Side chains at the interface of a minibinder and XisI

The target is the bacterial protein XisI: MDKMILYRQNIKRILEEYACLSTGEQEVEAQLSFDDEHGHYQLMHVGWQKQHRVYGSVIHMDLKDGKVWIQHNGTEADLAEELMAAGVAREDIVLGFRSPAVRQFTGYAAA

The starting design is a 67-residue minibinder: RRRIFFYNPKLKRRLIRRNYRYLLDFINGKPTLNPKYKTPEAFLRAFIRLELYSDELIMLVIRYIKR

Folding the sequences together gives this model.
Amino acid sequence: MDKMILYRQNIKRILEEYACLSTGEQEVEAQLSFDDEHGHYQLMHVGWQKQHRVYGSVIHMDLKDGKVWIQHNGTEADLAEELMAAGVAREDIVLGFRSPAVRQFTGYAAA
Amino acid sequence: RRRIFFYNPKLKRRLIRRNYRYLLDFINGKPTLNPKYKTPEAFLRAFIRLELYSDELIMLVIRYIKR
């Protein structure tokens, strides 16, 4: 389906843009992990900020059942708005970090 | 400005506290200085889209709006 190809490209482009943003630390690496087979897309930060370990997911999005799931958003950005600006339909976005009960109030798809 | 909260817990706590302050102002009948938060529905939209706030807090906001 054309839509799924477009959504995959949009997810990757957004994650690549965030990966290019400065972390403020040369010892912190941005690592992209794209699993096209299972529809899992993640940006991680891995490294050290002086004596503090930096290790974790920054953004995690899934392409699941024809929809984009925002599973984790460790930024200030409204990723759903960025996805819509890129061409993802509002009804194809799920705020996966919200419980099913709360998703009824997001204005995005519940599932 | 795109900020990543995960690796900077002091920044994350500061942002949570600032936005929670706007909610408390609204609940307590004080005018907010942020145009985005002029109505309870605007508060909900702002909070529900940011992972910074737990589902439990979001449900409290929803109950406050529907009281």
């Amino acid at each position: 389906m054309d839509k799924m190809i477009l959504y995959r490209q949009n997810i990757k482009r957004i994650l690549e843009e965030y990966a290019c943003l400065s972390t403020g630390e040369q010892e912190v690496e941005a690592q992209l992990s794209f699993d096209d087979e299972h529809g899992h897309y993640q940006l991680m930060h891995v490294g050290w900020q002086k004596q503090h370990r930096v290790y974790g997911s920054v953004i995690h999005m899934d392409l699941k059942d024809g929809k984009v799931w925002i599973q984790h958003n460790g930024t200030e950005a409204d990723l759903a708005e960025e996805l819509m600006a890129a061409g993802v339909a509002r009804e194809d976005i799920v705020l996966g970090f919200r419980s099913p009960a709360v998703r009824q109030f997001t204005g995005y798809a519940a599932a | 400005r795109r900020r990543i909260f995960f690796y900077n817990p002091k920044l994350k706590r500061r942002l949570i506290r600032r936005n929670y302050r706007y909610l408390l102002d609204f609940i307590n009948g004080k005018p907010t200085l942020n145009p985005k938060y002029k109505t309870p529905e605007a508060f909900l939209r702002a909070f529900i889209r940011l992972e910074l706030y737990s589902d439990e807090l979001i449900m409290l906001v929803i109950r406050y709006i529907k009281r």

The binder's N-terminal loop pairs backbone to backbone with target G74 and E76, and its side chains reach target Y18, L21 and a sheet surface that includes H45, V54, G56 and V58. The binder's second and third helices and their connecting loop gather around target R98. Nearby, the target offers an acidic pair, D78 and E81, and a largely nonpolar patch of V102, F105 and T106.

Every structure and outcome here comes from a prediction model, not from an experiment. Each step makes substitutions in the best binder so far, called the reference.

1. I48V and D55L alter an isoleucine lying against target V102, F105 and T106 and an aspartate that binds target R98 and S99. By the model, the variant is less likely to bind, and the reference stays. No reliable complex is predicted. Lost nonpolar bulk, a lost salt bridge to R98, or both may be responsible.

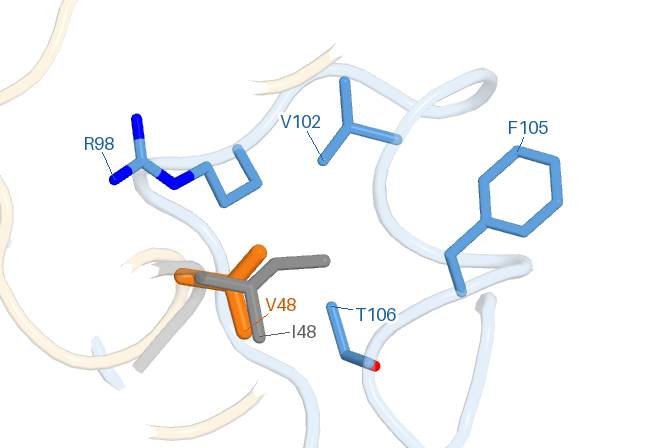
I48V near target R98, V102, F105 and T106, with the old side chain gray, the new one orange and target residues blue. Throughout, dashed lines are the polar contacts of just the one model drawn; the description keeps to bonds found in a majority of the models.

2. R1P replaces a terminal arginine that only grazes target E76. The predicted chance of binding hardly moves, so the reference is unchanged. Proline makes no lasting contact, and binder L15 loosens from E76, suggesting that neither contact matters much.

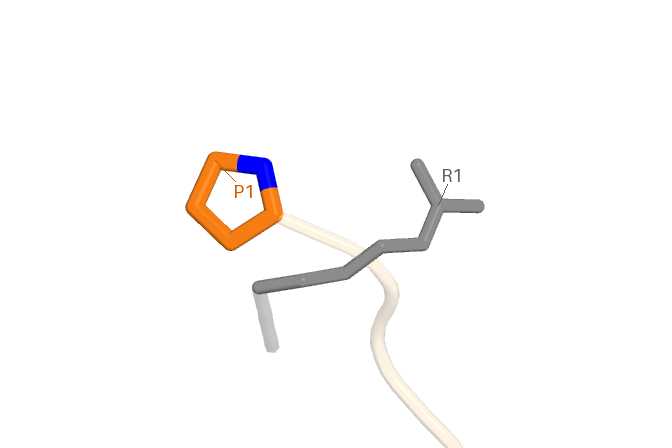
R1P, with no target residue close enough to draw.

3. R49K changes a second-helix arginine that forms salt bridges with target D78 and E81 and rests on Y108. The model finds this design more likely to bind, and it becomes the reference. Lysine keeps the D78 bridge and the Y108 contact, while binder K66 reaches target F105 and binder M59 leaves target V102. A positive charge suits this acidic spot, but the contacts do not clearly explain lysine's advantage.

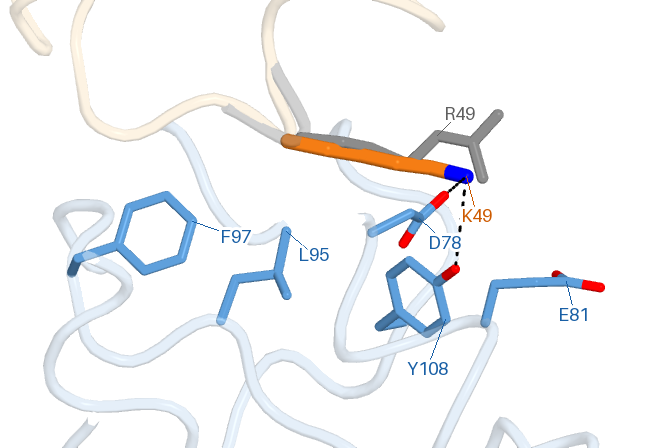
R49K beside target D78, E81 and Y108.

4. E51D shortens a loop glutamate that hydrogen-bonds to target H72 and the N73 backbone and touches F97. Binding is predicted to be about as likely, and E51 stays. Aspartate makes the same hydrogen bonds, so either acid appears to reach.

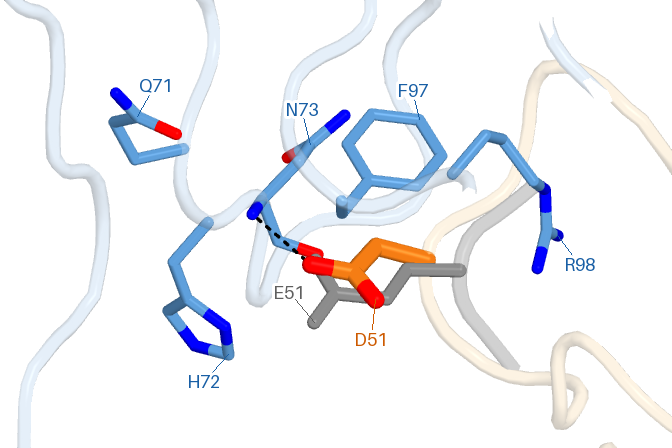
E51D beside target H72, N73 and F97.

5. L15V trims a first-helix leucine that brushes target E76. The model sees little difference, and the reference holds. Valine has no stable partner. Binder R3 gains bonds to target E76 as binder F6 loses its hold on target G74, shifts that may offset each other.

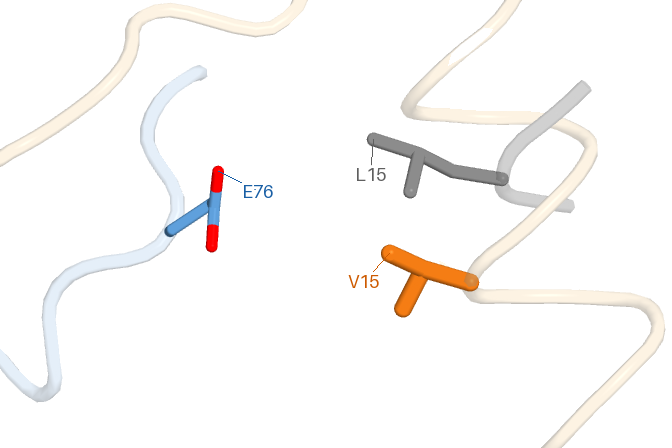
L15V near target E76.

6. R3M, E51R and I62Q change residues that meet target L21, the H72 and N73 region, and F105, respectively. This variant is far less likely to bind, by the model, and is set aside. It cannot be placed on the target with confidence. Charge reversal at position 51 is a plausible cause, though the other substitutions may contribute.

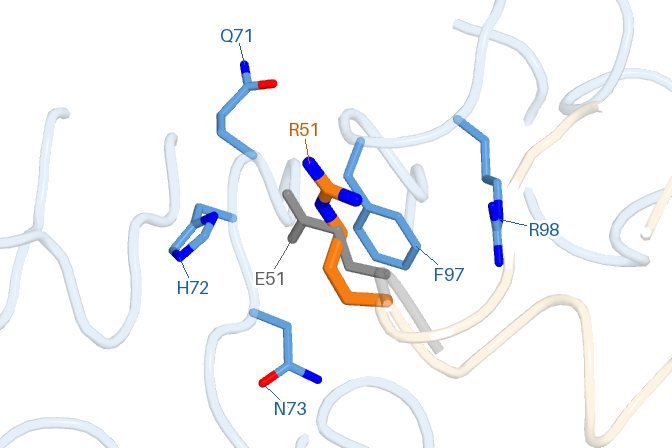
E51R near target H72, N73, F97 and R98.

7. L15Y, T39S and L50P come together. The first two positions have little or no target contact, while the L50 backbone hydrogen-bonds to target R98. Modelled binding is about as likely as before, and none is kept. Y15 and S39 have no regular partners, and P50 preserves the R98 bond, presumably because proline still offers a carbonyl.

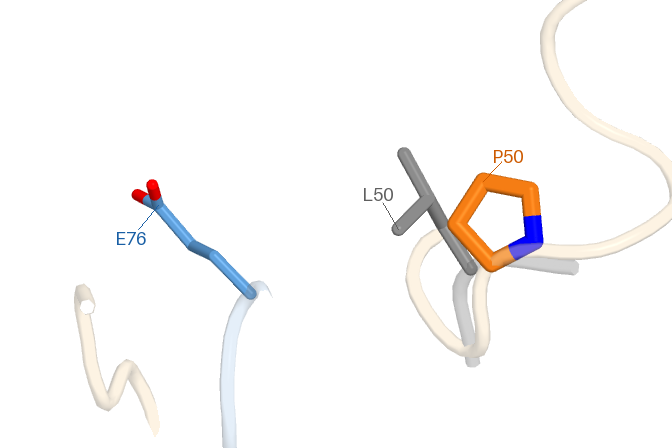
L50P beside target E76.

8. R1H, R3Y and F47L replace a free arginine, an arginine resting on target L21, and a phenylalanine just touching target R98. The model rates the result more likely to bind, and all three carry forward. H1 stays free, Y3 skims target T75 and E76, the L47 backbone bonds to R98, and binder M59 regains target V102. Better seating of the helices may help, but no substitution is tested alone.

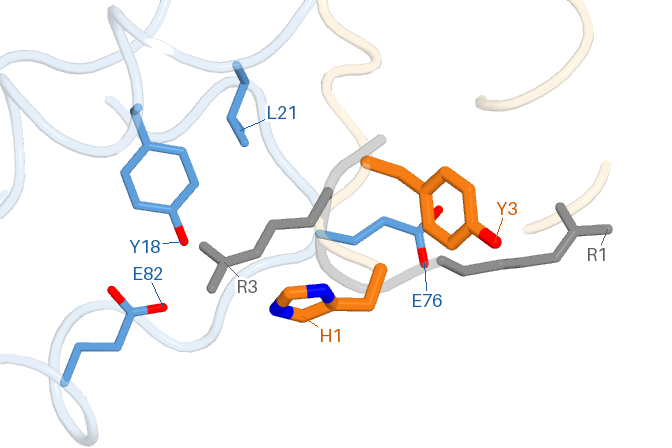
R3Y and R1H near target Y18, L21, E76 and E82.

9. F6L changes a loop phenylalanine that lies against target G74 and pairs with its backbone. Binding becomes less likely in the model, so F6 stays. Leucine touches target G56 instead, without the backbone bond. The broad ring may be better at holding this loop in place.

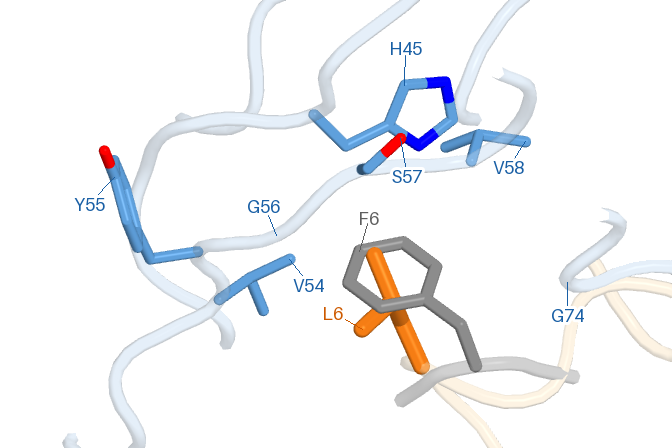
F6L among target H45, V54, G56, V58 and G74.

10. H1R and N19A alter residues without stable target contacts, and L50W replaces a leucine that touches target E76 and bonds to R98 through its backbone. The design is more likely to bind, by the model, and is the new reference. R1 forms a salt bridge with target E82, and W50 spreads across target E76, A77 and D78, although binder L47 loses its R98 bond. Either the charge pair or the added surface could account for the gain.

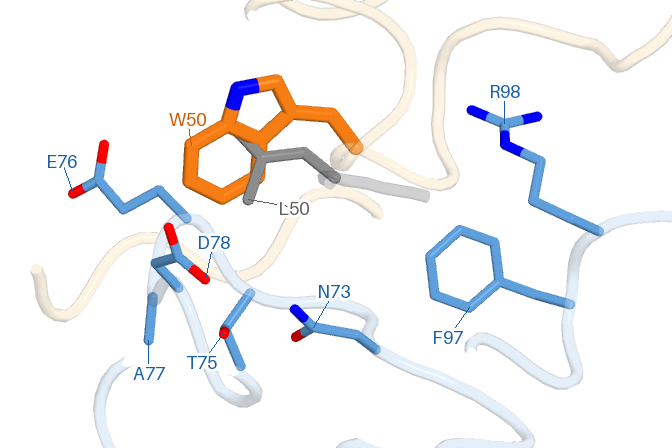
L50W beside target E76, A77, D78 and R98.

11. R2L replaces an arginine in glancing contact with target L21, S22 and E76, and W50Q removes the ring covering target E76 to D78. The predicted likelihood of binding rises, and both are kept. L2 settles against target Y18, L21 and T75, while Q50 hydrogen-bonds to the E76 backbone. Binder L47 regains target R98, and binder K49 adds a bridge to target E81. Leucine seems suited to its nonpolar neighbors and glutamine to exposed backbone, though their effects cannot be separated.

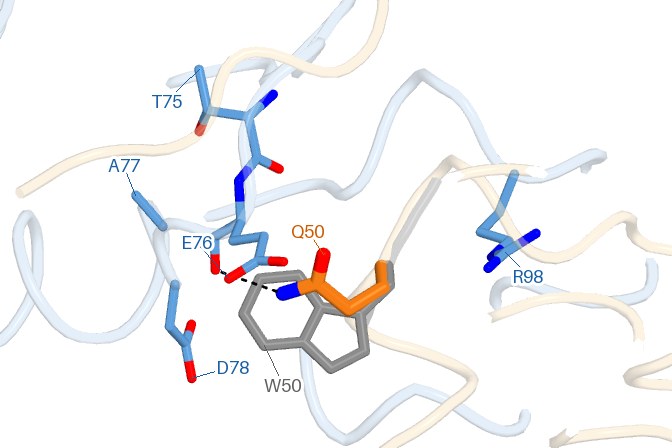
W50Q beside target E76, A77, D78 and R98.

12. F5Q and L47N make two nonpolar residues polar. F5 covers target T75 and E76 and pairs with the G74 backbone, while the L47 backbone bonds to target R98. The model makes binding far less likely, and both are dropped. N47 keeps its bond, but Q5 disengages, and binder Y3, F6 and Y7 each lose a contact. This suggests, without isolating it, that the F5 ring anchors the loop.

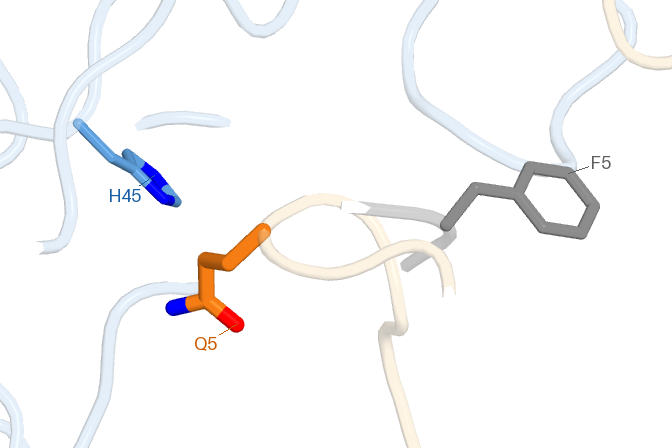
F5Q near target H45, with the old binder laid onto the new pose.

13. Y3H, F6Y and I48T are made together. Y3 pairs with target E76, F6 now lies on target H45, V54, G56 and V58, and I48 covers the nonpolar patch. By the model, this combination is less likely to bind, and the reference stands. H3 keeps the pairing, Y6 trades its packing for a hydrogen bond to the target R53 backbone, and T48 loses target V102 and F105. Hydroxyl groups probably fit these two surfaces poorly.

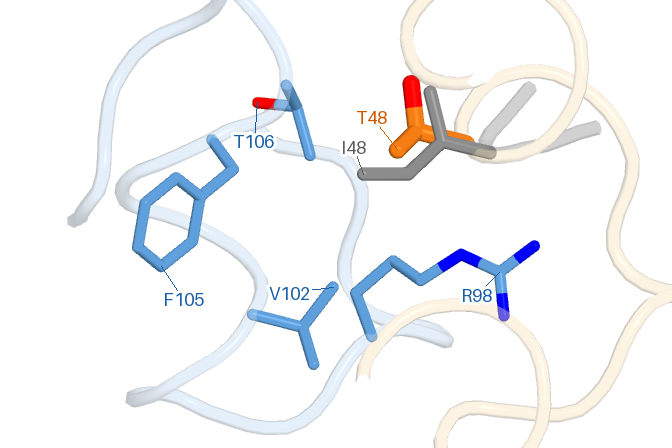
I48T beside target R98, V102, F105 and T106.

14. F5Y, I48W and D55E enlarge residues that contact the target at G74 to E76, the nonpolar patch, and R98 and S99, respectively. The variant is predicted to be less likely to bind and is not kept. Y5 and E55 preserve the earlier contacts, but W48 and binder M59 both lose target V102. Tryptophan may be too bulky here, though it need not be the only cause.

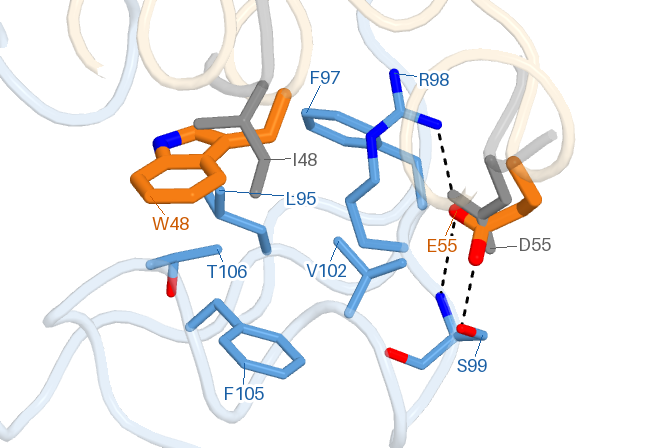
I48W and D55E near target R98, S99, V102, F105 and T106.

15. L47I, I48V and Y53G change three residues whose backbones bond to target R98, with I48 also covering the nonpolar patch. Binding is far less likely, by the model, and the reference remains. No dependable arrangement emerges. A flexible glycine could loosen the turn around R98, and valine offers less packing surface, but there are no contacts to confirm either idea.

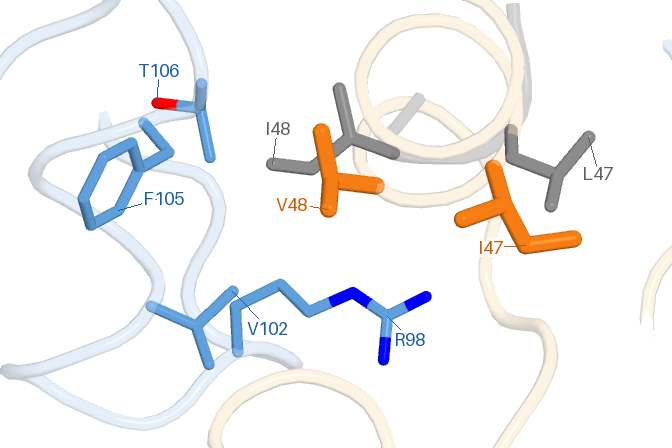
I48V and L47I near target R98, V102, F105 and T106.

16. Y3R, K49R and Y53L alter the tyrosine paired with target E76, the lysine bridging target D78 and E81, and a tyrosine whose backbone bonds to target R98. The model judges this design far less likely to bind, and it is discarded. All three new residues retain those interactions, and the arginines add bonds to target E76 and Y108. Binder Y7 and L47 lose hydrogen bonds to target H45 and R98, respectively, but the contacts do not explain so large a drop.

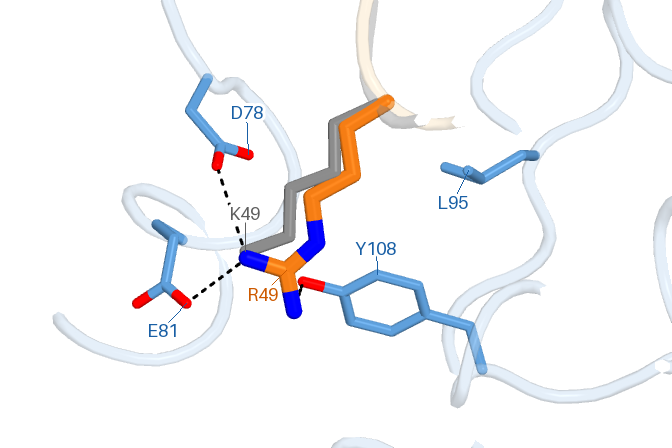
K49R beside target D78, E81, L95 and Y108.

17. F5N and F6N remove the rings lying on target T75 and E76 and on the target sheet. The modelled chance of binding falls, so both phenylalanines stay. N5 keeps only the backbone bond to target G74, and N6 scarcely reaches that glycine. Backbone pairing apparently cannot make up for lost ring packing.

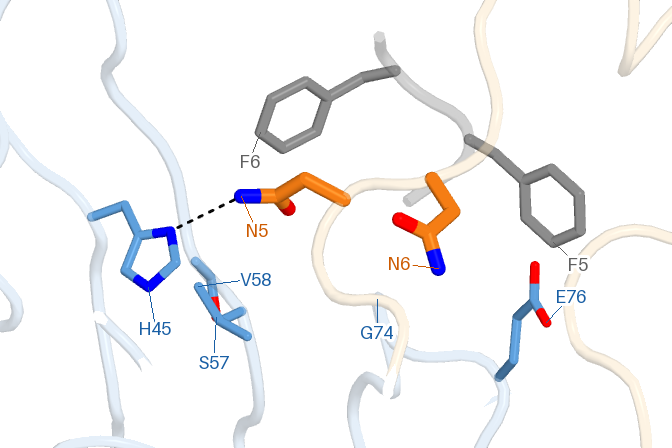
F5N and F6N near target H45, V58, G74 and E76, with the old binder laid onto the new pose.

18. I4D and F6N replace an isoleucine on target V58 and the ring sharing that sheet surface. The result is less likely to bind in the model and is not adopted. D4 still touches V58 and hydrogen-bonds to target H45, while N6 bonds to the target S57 backbone. These polar bonds probably do not repay the loss of buried nonpolar surface.

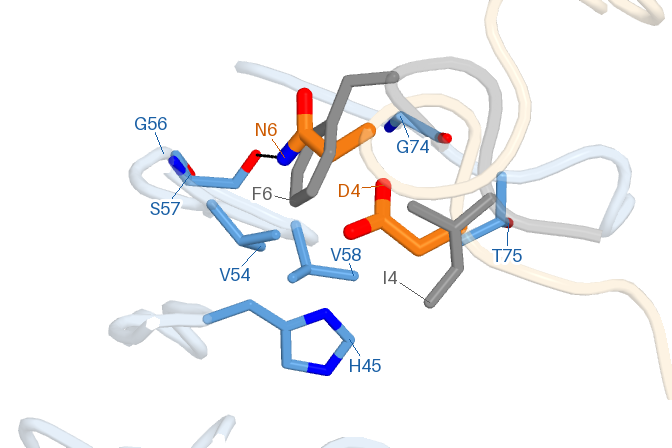
I4D and F6N among target H45, V54, G56, S57 and V58.

The best design comes from step 11 and is far more likely to bind than the start, by the model. It carries R2L, R3Y, N19A, F47L, R49K and L50Q: RLYIFFYNPKLKRRLIRRAYRYLLDFINGKPTLNPKYKTPEAFLRALIKQELYSDELIMLVIRYIKR

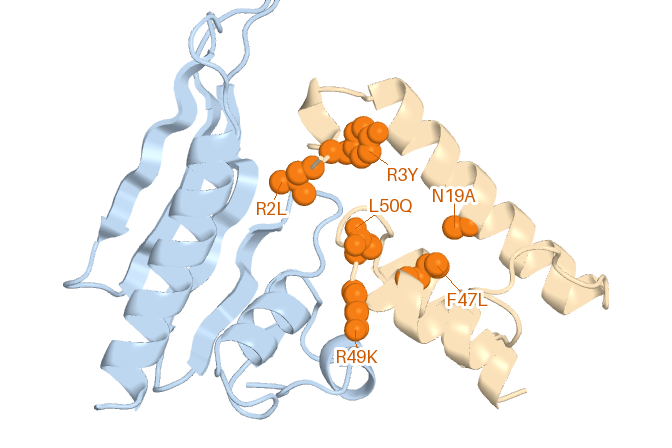
The final complex, with the target pale blue, the binder pale orange and side chains that differ from the start as orange spheres.

Against this target, the predictions favor a nonpolar and aromatic N-terminal loop. Binder L2 meets target Y18 and L21, binder Y3 and F5 pair with the target backbone at E76 and G74, and binder I4, F6 and Y7 cover the sheet. They also favor surrounding target R98 with the backbones of binder positions 47, 48, 50 and 53, plus an acid at 55. The preferred binder has isoleucine at 48 for the nonpolar patch, lysine at 49 for the acidic pair, glutamine at 50 for the target backbone, and either acid at 51 for target H72 and N73.

The predictions argue against small polar residues at binder positions 4 to 6, leucine at 6, resizing I48, reversing the charge at 51, and replacing Y53. Apart from F6L, these warnings rest on combined substitutions, so each is less certain on its own.